Designing a minibinder against an HTH arsR-type domain-containing protein

The target is a bacterial HTH arsR-type domain-containing protein.

Target sequence: MITDSEMDGVFQALAHATRREILDHLRDEPGIPVGQLAKKFDVSRIAVMAHLSVLERANLIVSEKDGRTRKLYLNAVPIQQIHQRWTDSFSEHFASRVTTLKQAAEQAAKQGE

Starting minibinder: SEEEEEEDEEFRELFEETVREGRRRLPGVPENVIKAIAANVLEVLAAGGEVTINTTDPTIAITIIVITPIARRLLREYRRRRRQR

Nothing here was tested at the bench, and all structures and effects on binding are computed predictions.

What does N32K do in the binder's second helix? It scores far below the starting design, our running best. The asparagine rests against target G9, whereas the lysine variant cannot be placed reliably on the target. A long, positive side chain may be a poor match here.

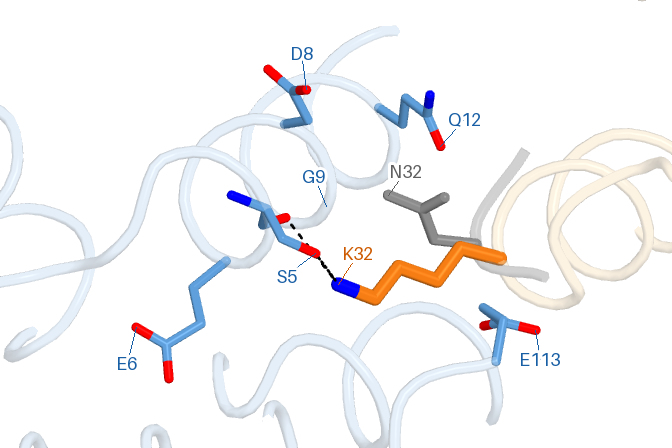
N32K near target D8, G9 and Q12, with the old side chain gray, the new one orange and target residues blue. The close-ups each come from a single predicted structure, whose polar contacts are dashed; the discussion ignores those that don't recur across predictions.

How about L75Y, in the third helix? This variant also scores far below the running best. The leucine touches target I46, and with tyrosine the model finds no convincing arrangement, perhaps because the larger, more polar ring is hard to accommodate.

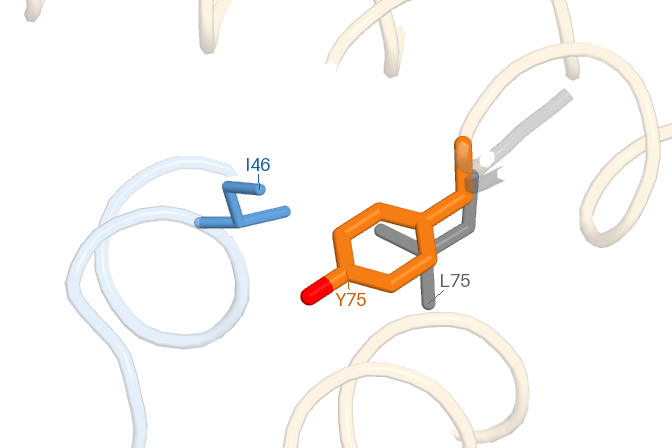
L75Y beside target I46.

Can the binder's first helix take D8Q? The variant scores far below the running best. The aspartate forms a salt bridge with target R45 and lies against M49. Glutamine leaves the docking uncertain, plausibly because a neutral amide cannot supply the charge pairing.

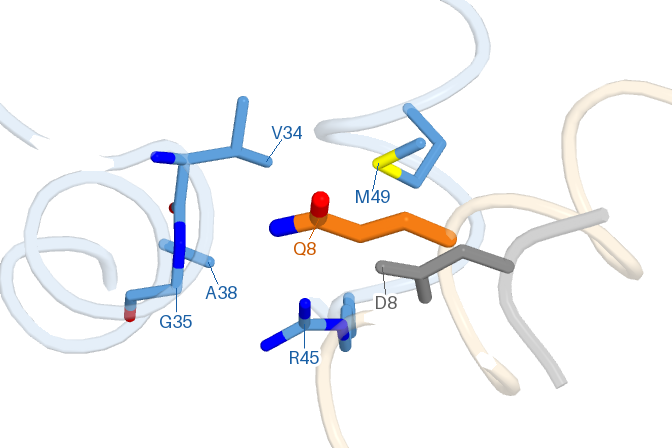
D8Q overlaid on the earlier pose, near target R45 and M49.

What if E5P, F15L and N32T come together? They score far below the running best, with no dependable binding mode. The original residues meet target R68, A50 and S53, and G9, respectively. Proline could disturb the first helix, but the three effects cannot be separated.

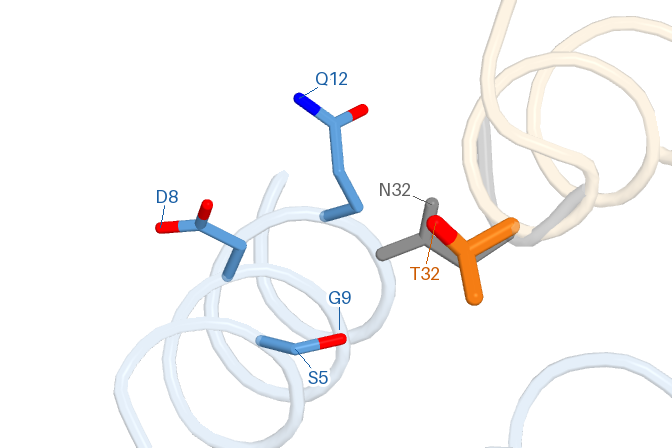
N32T overlaid on the earlier pose, near target D8, G9 and Q12.

What follows from E43G in the second helix? It scores far below the running best. The glutamate hydrogen-bonds to target H16, T18 and H51 and sits against V43 and A47. Glycine has no side chain to do this work, which probably explains why the complex becomes uncertain.

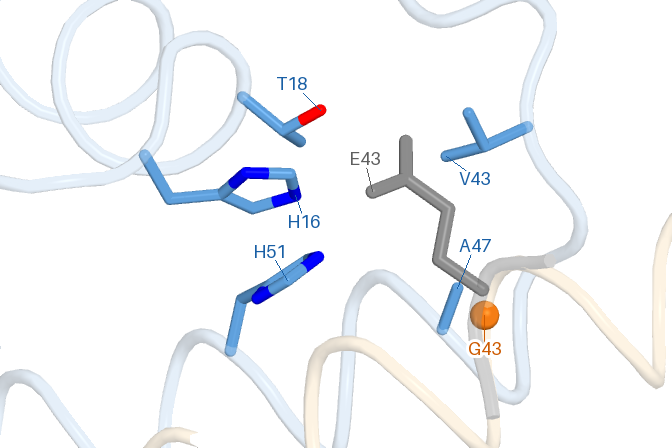
E43G overlaid on the earlier pose, near target H16, T18 and H51.

How do F11V, F15I and L42Y fare as a group? Far below the running best is where they score. Binder F11 covers target I46, M49 and A50, F15 meets A50 and S53, and L42 only grazes A50. The variant reshapes this largely nonpolar contact and has no trustworthy placement, though no single edit can be blamed.

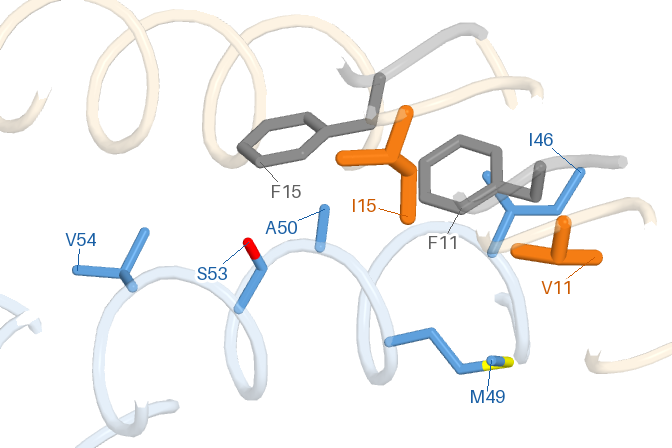
F11V and F15I near target I46, M49, A50 and S53.

And E2Q, A39L and Y78N, one in each helix? The trio scores far below the running best and yields no clear complex. Binder E2 pairs with target R68, A39 fits against A50 and H51, and Y78 touches I46. Lost charge, crowding or lost nonpolar contact could each contribute.

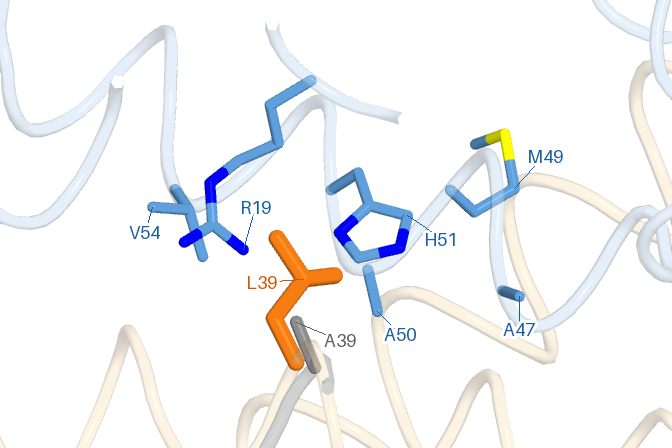
A39L overlaid on the earlier pose, near target A50 and H51.

What happens with F15K alone? The variant scores far below the running best, and its position on the target is unresolved. Where a ring lay over target A50 and S53, lysine would bring a charge that is probably costly to bury.

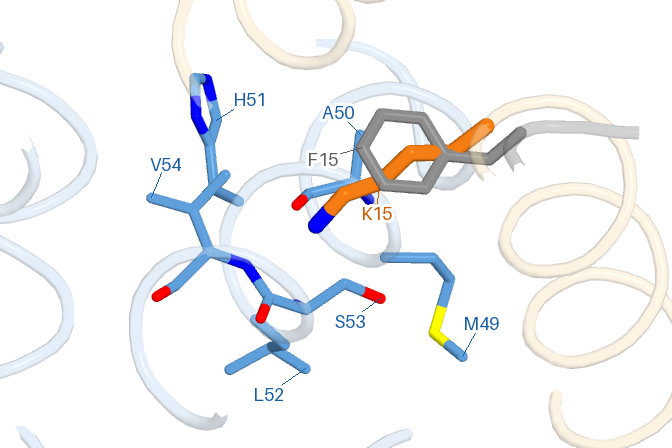
F15K overlaid on the earlier pose, near target A50, S53 and V54.

Where do D8E, F11S and E43L lead? Together they score far below the running best, without a credible docking. They lengthen the acid facing target R45, remove the ring over I46, M49 and A50, and give up hydrogen bonds to H16, T18 and H51. The last loss echoes E43G, but is not isolated here.

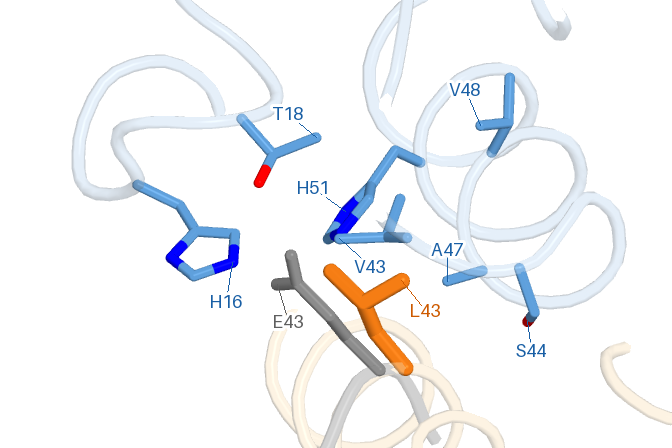
E43L overlaid on the earlier pose, near target H16, T18 and H51.

What about N40Y, in the second helix? It scores far below the running best. The asparagine lies against target H16 and hydrogen-bonds to R19. With tyrosine no reliable complex emerges, suggesting too little room for a ring in this polar spot.

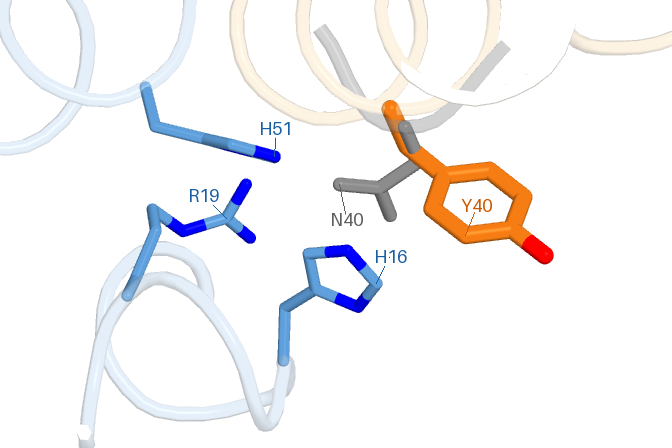
N40Y overlaid on the earlier pose, near target H16, R19 and H51.

What does A46P do to the binder? This variant scores below the running best. Alanine just brushes target S44, and proline presses closer, while binder L14 gains contact with target I46. However, binder K35 loses target R57 and L75 loses I46. Proline may distort the second helix enough to shift the fit.

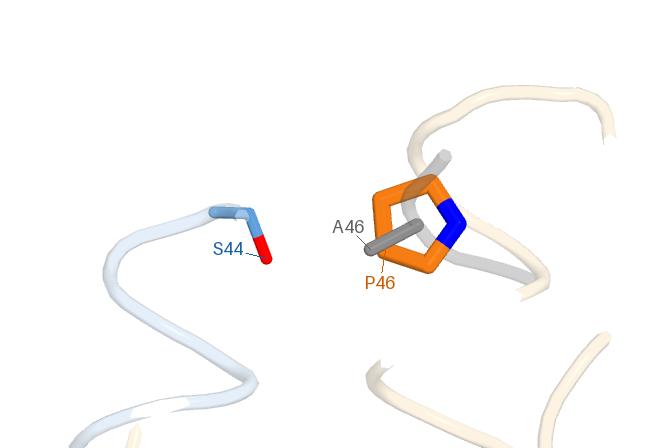
A46P beside target S44.

How does E43D compare? It scores far below the running best, and the model cannot settle its placement. Aspartate keeps the charge but is one carbon shorter, so reach toward target H16, T18 and H51 appears to matter.

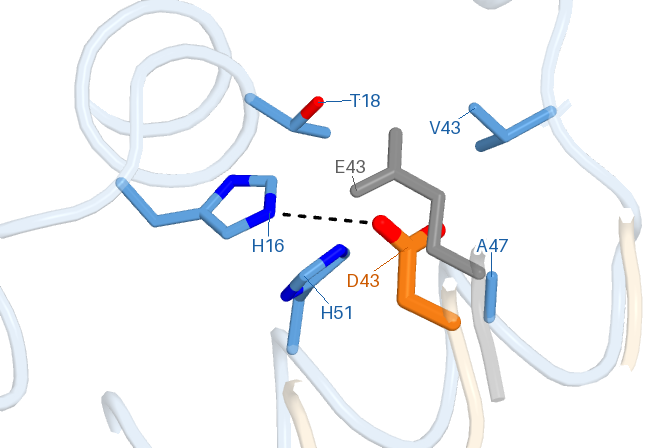
E43D near target H16, T18 and H51.

What comes of N40D? It scores above the running best and is carried forward. Contact with target H16 stays, and the hydrogen bond to R19 becomes a salt bridge. Adding a complementary charge without adding bulk is the likely benefit. Binder L75 lets go of target I46, so that contact seems dispensable.

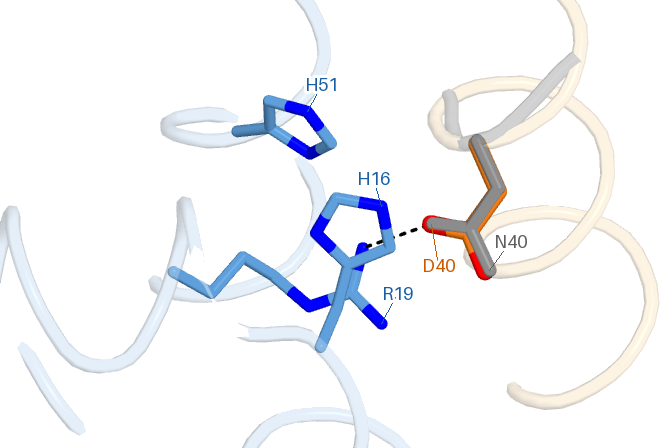
N40D near target H16, R19 and H51.

What does K35D do, in the same helix? It scores far above the running best and takes its place. The lysine hydrogen-bonded to target S53 and lay against V54 and R57, while aspartate forms a salt bridge with R57. Relieving repulsion between two positive residues probably helps. Nearby, binder F15 gains target V54 and R57, and F11 trades A50 for R45, while binder E16 loses its bond to S53 and E31 its bridge to R57.

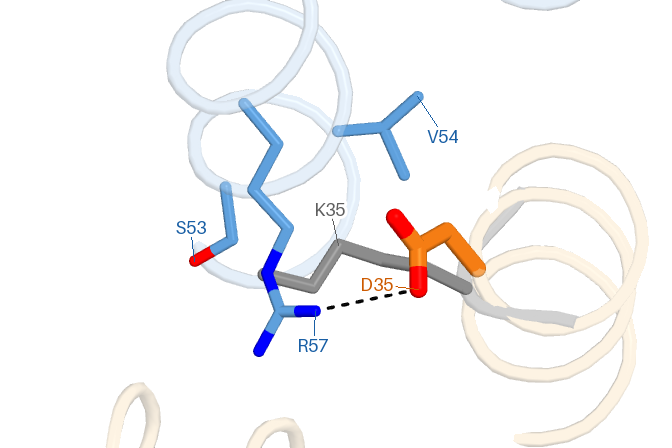
K35D near target S53, V54 and R57.

Now what of E2Q, D35S and A46R? The combination scores far below the running best, with no secure binding mode. Binder E2 hardly reaches target R68 by now, D35 pairs with R57, and A46 sits against I46. Losing the salt bridge or forcing arginine against a nonpolar residue could be responsible.

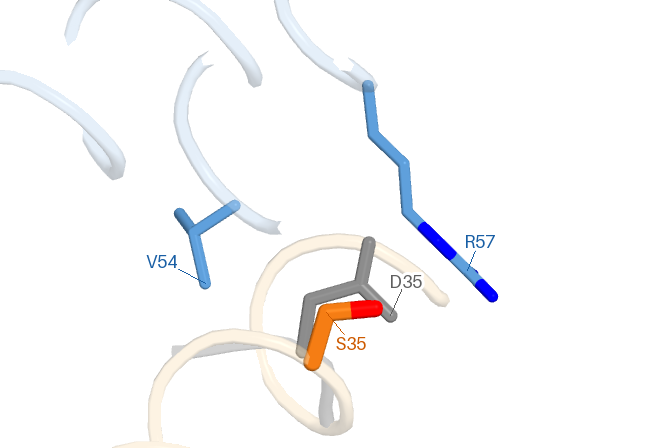
D35S overlaid on the earlier pose, near target V54 and R57.

What do F11A, N32Y and I53P do together? They score above the running best, and all three are kept. Alanine 11 retains target I46 and M49 but loses R45. Tyrosine 32 adds target D8 to the asparagine's G9 and Q12, and its flat ring may suit the surface over a glycine. Binder position 53, in a loop, has no lasting target contact either way. Binder L14 gains target I46, and F15 loses R57. The credit belongs to the group.

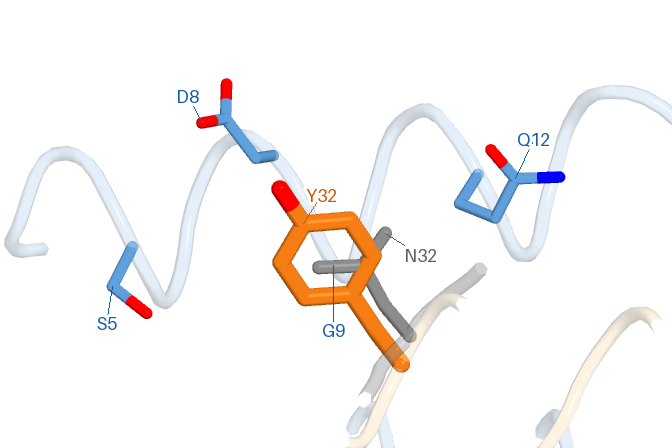
N32Y near target S5, D8, G9 and Q12.

How do E2Y, E16M and E43K turn out? They score far below the running best, leaving the complex ill defined. Binder E2 touched target R68, E16 had come to pair with R57, and E43 met A47 and hydrogen-bonded to H51. Removing three acids and adding a lysine plausibly works against this arginine-rich face.

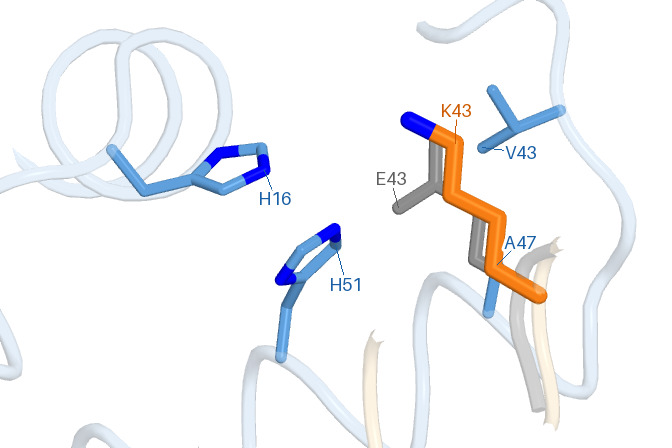
E43K near target H16, A47 and H51.

And if E5I, F15V and D35S are combined? The variant scores about level with the running best, which stays. Isoleucine 5 still touches target R68, and valine 15 meets M49 and A50 instead of A50, S53 and V54. Serine 35 loses the salt bridge to target R57, but binder E31 takes it over and V19 also contacts R57, which may compensate. So D35S need not be harmful, and the earlier combination may have suffered from its other edits.

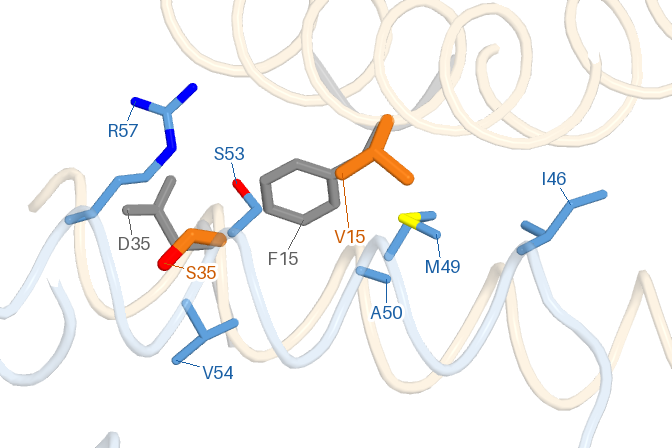
F15V and D35S near target M49, A50, V54 and R57.

The overall best carries F11A, N32Y, K35D, N40D and I53P. It scores far above the start, and its interface is predicted with confidence.

Final sequence: SEEEEEEDEEARELFEETVREGRRRLPGVPEYVIDAIAADVLEVLAAGGEVTPNTTDPTIAITIIVITPIARRLLREYRRRRRQR

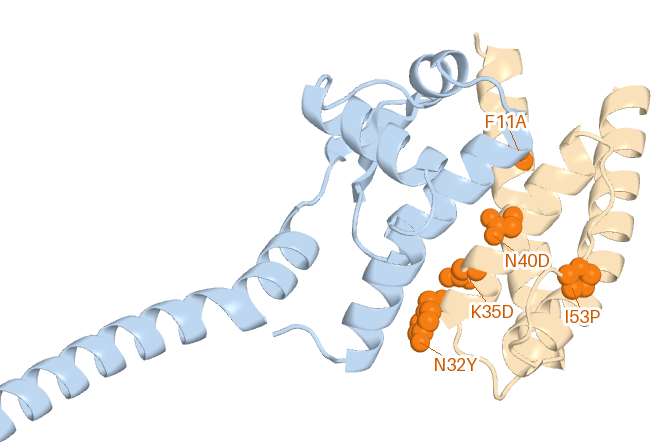
The final complex, with the target pale blue, the binder pale orange and side chains that differ from the start as orange spheres.

So what does this target want? The predictions favor acids facing its arginines. Binder D8 pairs with target R45, and D35 and E16 with R57, although E31 can apparently stand in for D35. Aspartate is favored at binder 40, where it paired with target R19 on introduction, though that contact is not evident in the final model. Binder 43 is best left as glutamate, long enough to reach target H51.

The target's I46, M49, A50 and V54 call for nonpolar partners, supplied by binder A11, L14, F15, A39, A46 and Y78. Rings are not always needed, since alanine at 11 and valine at 15 are each tolerated in combination. Tyrosine at binder 32 covers target D8, G9 and Q12, though its own contribution is untested.

The predictions argue against lysine at binder 15, 32 or 35, tyrosine at 40 or 75, proline at 46, glutamine at 8, and shortening the side chain at 43.